Nanobody mutations against a bacterial PII-like signaling protein

A helical glutamate, ringed by side chains from the nanobody's CDR1 and CDR2 loops, is the most distinctive residue of this site on a bacterial PII-like signaling protein.

Target sequence: MHGYQLTFFTQQDRSHKGLPVAKWLVEQARDIGIGGATLIPAAEGYGHDRRLRSVHFFELADQPLQVTMAVSEMEAERLFARIKEEGVNVFFVKTPIEFGMTGEL

Starting nanobody: EVQLLESGGGLVQAGDSLRLSCAASGRPSGISRMGWFRQAPGKEREFVAAISLIFDKTYYADSVKGRFTISRDNAKNTVYLQMNSLKPEDTAIYYCAARDAYARSSSGGVDAVDYWGQGTQVTVSS

In silico complex, binder last:
């Protein structure tokens, strides 16, 4: 099927409604019925705000996080509508893809 | 709660044009997509056109491509259906439809619609 790969870039200390934005995004994906969303903690990253972020011994809650998912156009539309309605400001990349299950080839 | 109010229906002759409007009120900010369905006598409700309010992308049923144009007024939570070159086969009740970002609905078709308008009659004679 055709759709999009969505990747959201955020960090552990960014929250919305008491959740890290990354976890909130996963929850929205589940509620919409998106087939899967993966939360990826990064050991180190350089964000679009031009700050270096890292996890080391004694490093704290500012861990870089990504959330990635493969979605249909309608699923993407619903997710971005929620993000806009709730005023969540998160950096994203949206890439056109083909995706599916190998058992349906 | 969202309310959809259609206007612009009427009786016209083949070859004429009509413009339908649909205004959303209540809590329209959660709406992700708006569009039009129609139902002719003795037939099931069928898709006509839609516009994504997030991506500004338009979609049309094959039977209306090139004749109908969906658009929106960004400031008014209103969508329009410009219907040109009308045919007697276009005679139907036209329903405004909207999809809520938060409502759970099945993917596609009539079941993907969260809010319906009351409908407006379009009759194309001769």

That glutamate is target E77. Its neighbors include acidic E73, E85 and E86, basic R78 and R82, and nonpolar M74, A76, F80 and A81. Numbering is sequential along each chain, not by an antibody scheme. All structures and outcomes here are predicted by computer, and none is measured. Each step mutates the current lead, initially the starting nanobody, and is compared with it.

1. G30Y/Y102R alters CDR1, where G30 grazes target E85, and CDR3, where Y102 lies against target R82, E85 and E86 and hydrogen-bonds to E86. The pair is expected to hurt. No reliable pose emerges, so the cause is uncertain, though an arginine at 102 could be repelled by target R82 despite the nearby glutamates.

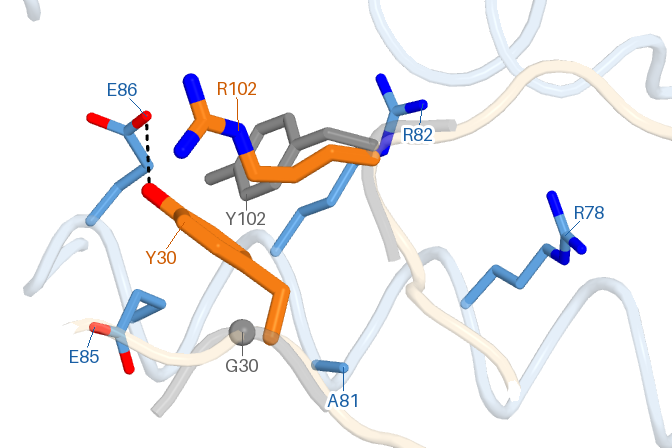
G30Y/Y102R near target R78, A81, R82, E85 and E86, with old side chains gray, new ones orange and target residues blue. Only one of the repeated predictions is pictured each time, with dashes for its possible hydrogen bonds; some don't hold up in repeat predictions, and the text doesn't count them.

2. R33T/Y102F replaces a CDR1 arginine that rests on target M74 and E77 and forms a salt bridge with E77. It also removes the hydroxyl of Y102, which bonds to target E86. The calculation strongly disfavors this and cannot place the nanobody with confidence. Threonine lacks both the charge and the reach of arginine, a plausible cause.

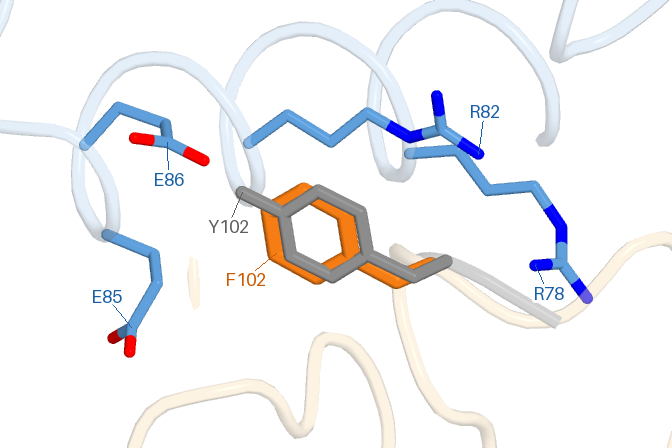
Y102F beside target R78, R82, E85 and E86.

3. In S52M/S105R, the CDR2 serine hydrogen-bonds to target E77, while the CDR3 serine has no lasting contact. Binding is predicted to be severely impaired, and the pose is unresolved. Methionine cannot replace the hydroxyl's bond and may crowd E77, although the added arginine could also contribute.

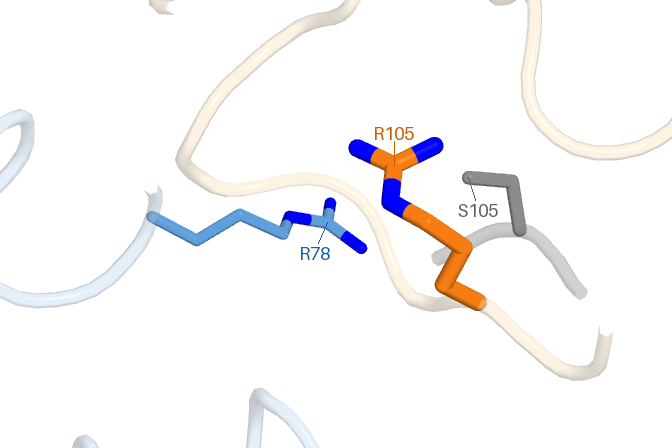
S105R near target R78, with the variant laid onto the earlier design's pose.

4. R99G/R104A removes two CDR3 arginines: R99 presses against the like-charged target R78, and R104 only brushes it. The change is computed to be unfavorable. Neither new residue keeps a steady contact, and the pose shifts. Binder D100 gains a salt bridge to target R78, but R33 leaves target M74, and A101 and Y102 lose contacts with target R82. Relieving repulsion apparently does not make up for lost packing.

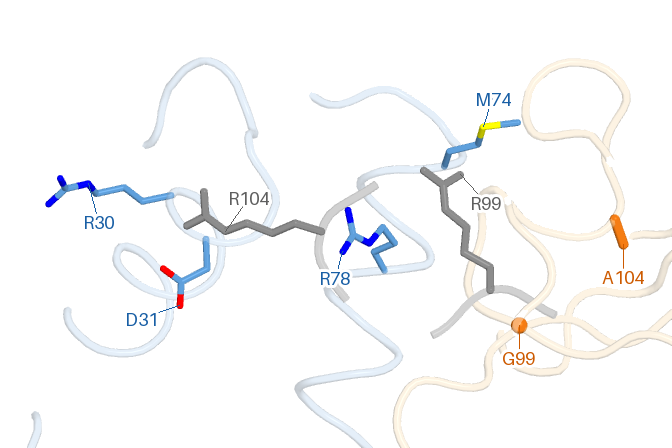
R99G/R104A with target R30, D31, M74 and R78.

5. R99K/A101G swaps the arginine beside target R78 for lysine and trims A101, which touches target A81 and makes a backbone hydrogen bond to R82. The calculation disfavors the pair. K99 reaches target M74 but still holds a positive charge near R78. G101 keeps the backbone bond and loses the A81 contact, so packing probably suffers while the repulsion remains.

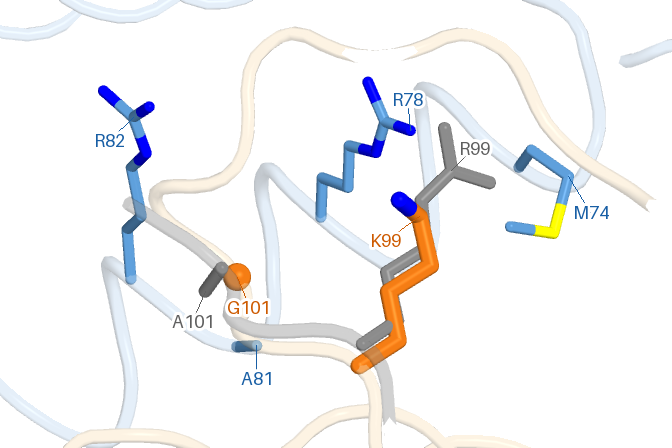
R99K/A101G among target M74, R78, A81 and R82.

6. R33S/Y102F changes the arginine paired with target E77 and the tyrosine bonded to target E86. This is predicted to impair binding. S33 hardly reaches E77, while F102 stays against target R82 and E85 without the E86 bond. Binder R99 picks up a salt bridge to E77 and S105 a hydrogen bond to target R78, but these seemingly fail to compensate.

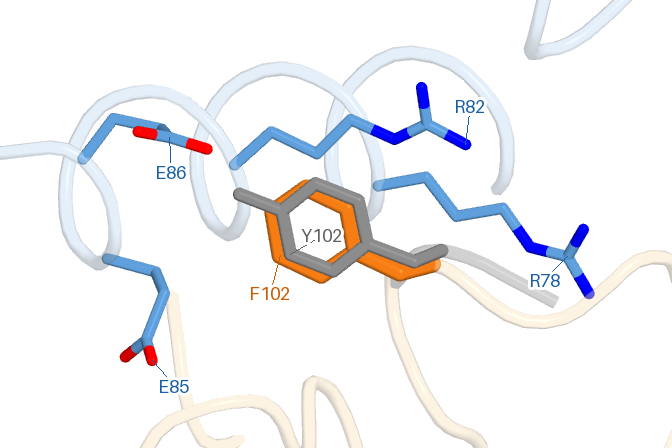
Y102F with target R78, R82, E85 and E86.

7. S32V/F55L replaces a serine touching target E77 and a CDR2 ring lying across target A76, E77 and F80. It is expected to hurt badly, and no dependable pose is found. Leucine may cover that patch less well than a flat ring, or branched valine may fit poorly beside E77.

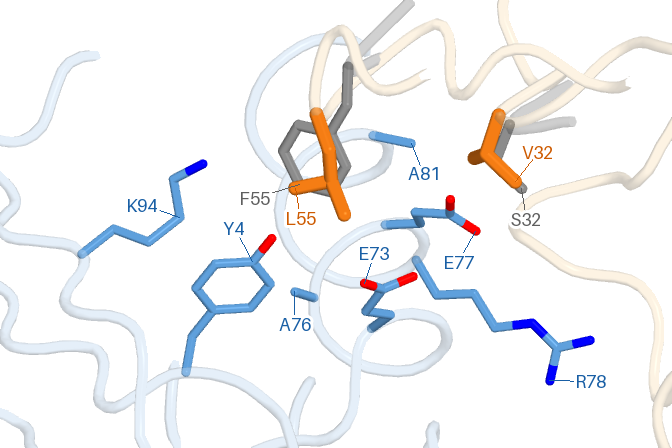
S32V/F55L with target Y4, E73, A76, E77, R78, A81 and K94.

8. K57R/R104Y mutates the CDR2 lysine that forms a salt bridge with target E73 and the arginine at the edge of target R78. The result is computed to be unfavorable. R57 keeps the bridge and Y104 remains marginal, so the contacts do not explain the loss.

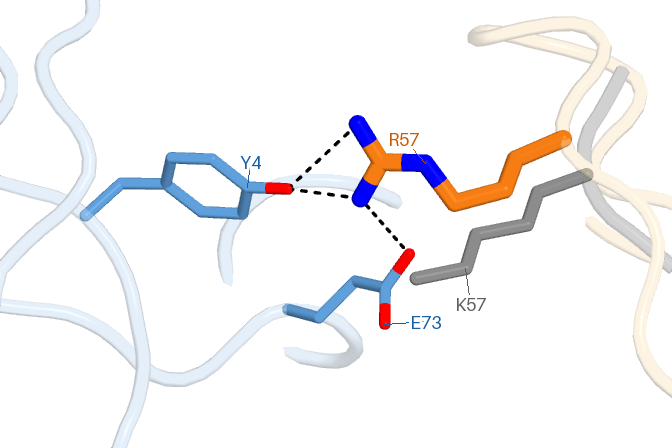
K57R with target Y4 and E73.

9. S52D/Y102H changes the hydrogen-bond partners of target E77 and E86, respectively. The calculation heavily disfavors it and yields no trustworthy pose. Aspartate would put a negative charge against E77, a likely source of repulsion, though histidine's share cannot be separated.

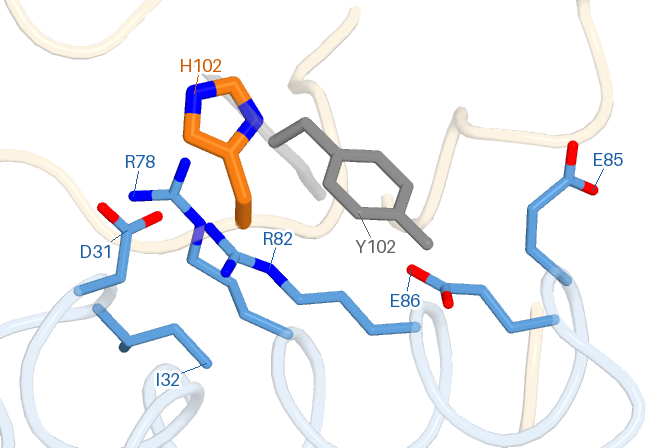
Y102H near target D31, I32, R78, R82, E85 and E86, with the variant laid onto the earlier design's pose.

10. S32G/Y102D removes the serine side chain from target E77 and the ring from target R82, E85 and E86. This is expected to hurt. G32 scarcely meets E77, and in a shifted pose D102 forms salt bridges with target R78 and R82. Binder R33 gains a bridge to target E73 but leaves M74, and A101 loses its backbone bond to R82. The new ion pairs seem a poor trade for the original fit.

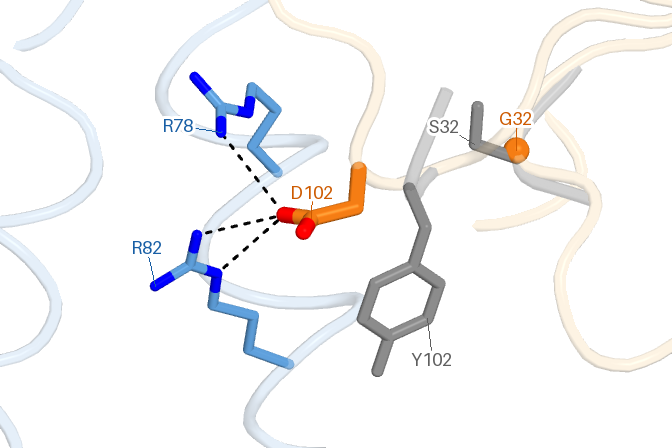
Y102D/S32G with target R78 and R82, the old binder laid onto the new pose.

11. R99Y/Y102F exchanges the arginine crowding target R78 for tyrosine and drops the hydroxyl bonded to target E86. The pair is predicted to improve binding and becomes the current lead. Y99 settles on target M74, and F102 stays against R82 and E85. Binder A101 now touches R78, while V110 contacts target E75 and bonds to R78 through the backbone. Tyrosine plausibly both removes repulsion and supplies packing, which neither glycine nor lysine did, but neither mutation is tested alone.

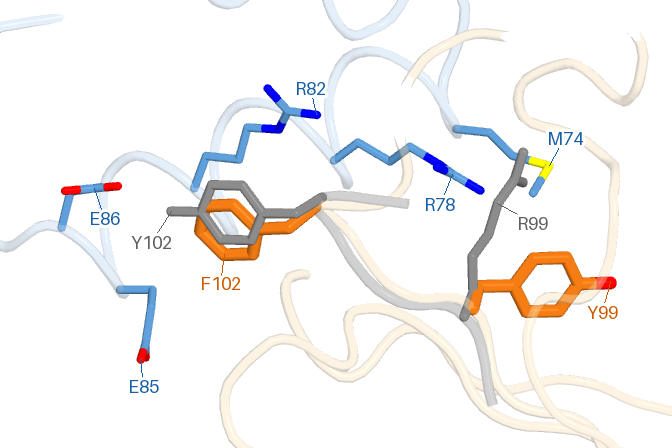
R99Y/Y102F with target M74, R78, R82, E85 and E86.

12. F55Y/V110W enlarges two contact residues: F55 covers target E73, A76, E77 and F80, and V110 sits against target E75 and R78. The effect is computed to be highly unfavorable. Y55 hydrogen-bonds to target K94 but retains only E77 from its former patch, and W110 has no stable contact. Both sites may be too snug for larger groups.

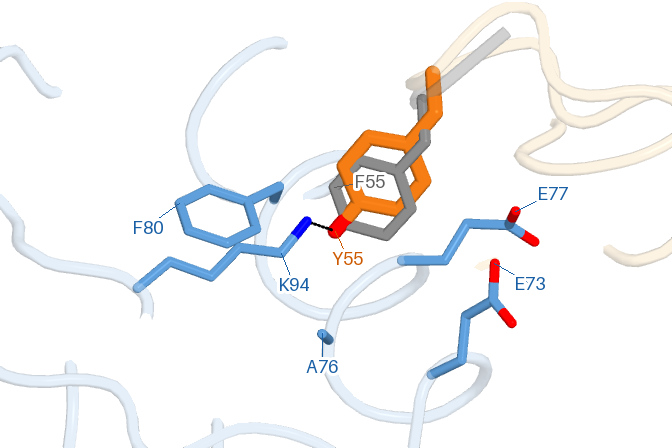
F55Y with target E73, A76, E77, F80 and K94.

13. S29F/A103S replaces a CDR1 serine hydrogen-bonded to target E85 and a CDR3 alanine that skims target R78 and R82. The calculation disfavors it. F29 leans on E85 without a hydrogen bond. S103 and A101 make backbone bonds to R78, but binder V110 loses its hold on target E75 and R78, which may outweigh those gains.

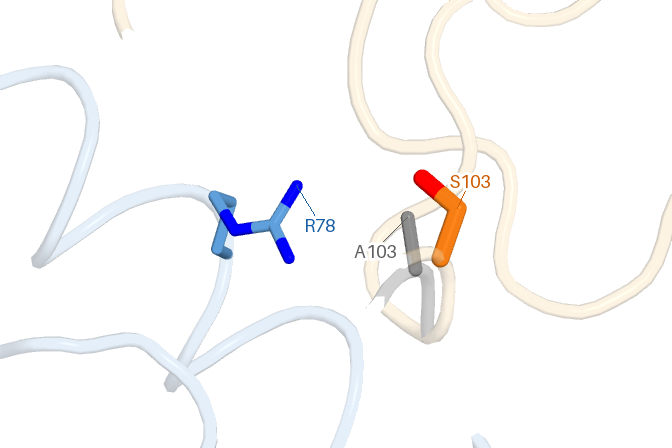
A103S beside target R78.

14. R33T/R104K shortens the arginine on target M74 and E77 and substitutes lysine for R104, which in the current lead forms a salt bridge with target D31. Binding is predicted to be greatly impaired, with no credible pose. Since lysine preserves the charge, loss of R33 is the likelier cause, consistent with steps 2 and 6.

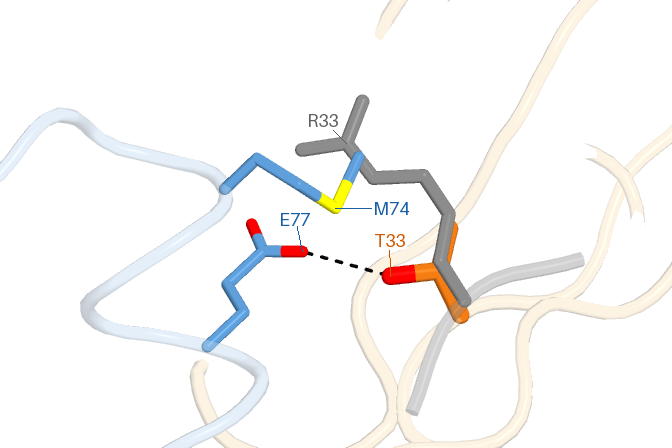
R33T with target M74 and E77.

15. S29T/S105T adds a methyl to the serine bonded to target E85 and to another with no regular partner. The calculation finds it about neutral, and the current lead stays. T29 preserves the bond, T105 grazes target I32 and R78, and binder R33 loses its packing against target E77. Both positions appear to have room for this small change.

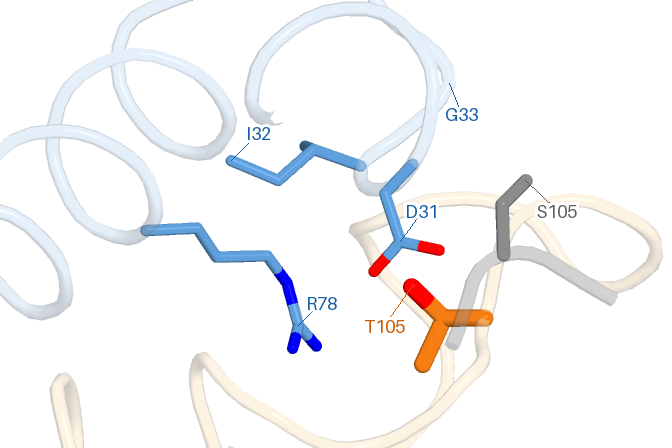
S105T near target D31, I32, G33 and R78.

16. A101L/G109N enlarges two small CDR3 residues. A101 touches target R78 and bonds through its backbone to R82, while G109 lightly contacts R78. The pair is expected to hurt substantially, and the nanobody cannot be placed reliably. Leucine may not fit so close to the helix, or the loop may need glycine's flexibility.

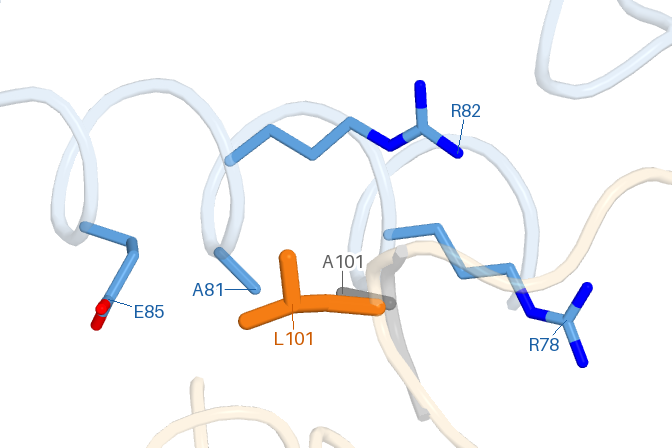
A101L with target R78, A81, R82 and E85.

17. R104Q/S105E neutralizes the arginine paired with target D31 and adds an acid at a position lacking steady contact. The change is computed to make little difference and is not carried forward. Q104 just reaches D31 and E105 finds no partner, suggesting that this peripheral salt bridge is dispensable.

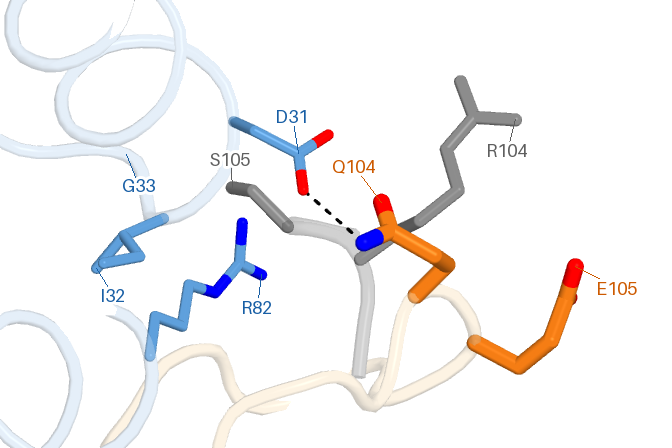
R104Q/S105E near target D31, I32, G33 and R82.

18. S32Y/D100E enlarges the serine against target E77 and lengthens an aspartate that makes a backbone bond to target R78. The calculation favors the pair, and it becomes the current lead. Y32 spans target E77, R78 and A81 and hydrogen-bonds to R78, whereas E100 only brushes R78. Binder A101 moves from R78 to A81 and R82, and V110 gains target M74 while losing its backbone bond. The ring's broader coverage is the likely benefit, though it is not isolated.

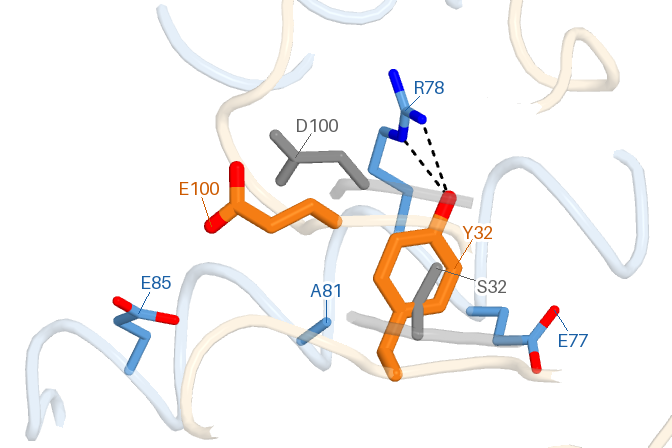
S32Y/D100E with target E77, R78, A81 and E85.

19. S52I/Y99L puts aliphatic side chains in place of the serine bonded to target E77 and the tyrosine on target M74. The pair is computed to be very unfavorable, leaving the pose uncertain. Like methionine and aspartate, isoleucine cannot stand in for the hydroxyl at 52, and losing the ring at 99 may add to the cost.

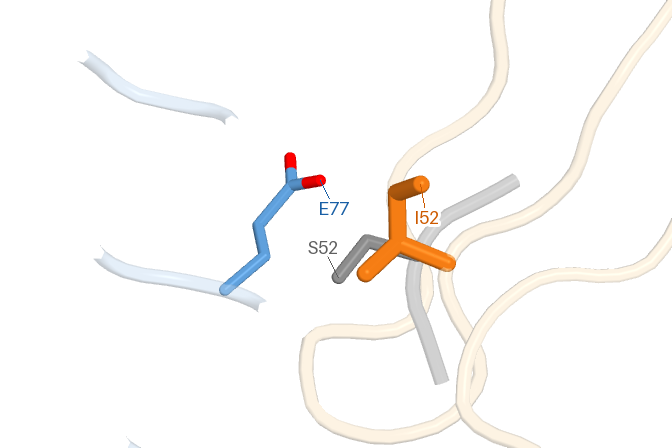
S52I beside target E77.

The best design is the step 18 lead, carrying S32Y/R99Y/D100E/Y102F. It is strongly favored over the start by the calculation, with moderate confidence in the modelled interface.

Final nanobody: EVQLLESGGGLVQAGDSLRLSCAASGRPSGIYRMGWFRQAPGKEREFVAAISLIFDKTYYADSVKGRFTISRDNAKNTVYLQMNSLKPEDTAIYYCAAYEAFARSSSGGVDAVDYWGQGTQVTVSS

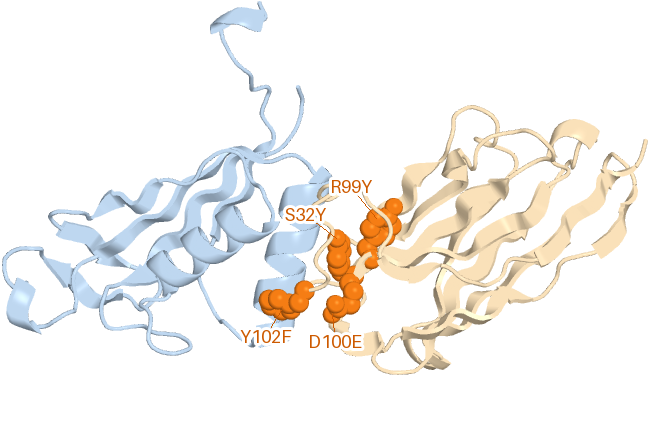
The final complex, with the target pale blue, the binder pale orange and side chains that differ from the start as orange spheres.

Because mutations come in pairs, preferences at single positions are inferences. Around target E77, the predictions favor a long cation at binder 33 and a small hydroxyl at 52, with I54 packed alongside. Target E73 is met by binder K57 and Y59.

They also favor aromatic rings along the helix: binder Y32 over target E77, R78 and A81, F55 on A76 and F80, Y99 on M74, and F102 against R82, E85 and E86. Compact A101 and V110 fit close to the surface. Target R78 appears best served by neutral or acidic neighbors, including a salt bridge from binder D114 in the final model.

The predictions argue against shortening R33, placing bulk or an acid at 52, keeping a cation at 99, charging 102 or enlarging 101 and 110. Binder 29, 104 and 105 tolerate some polar substitutions, and new salt bridges seem to offer little when they displace the packing along the helix.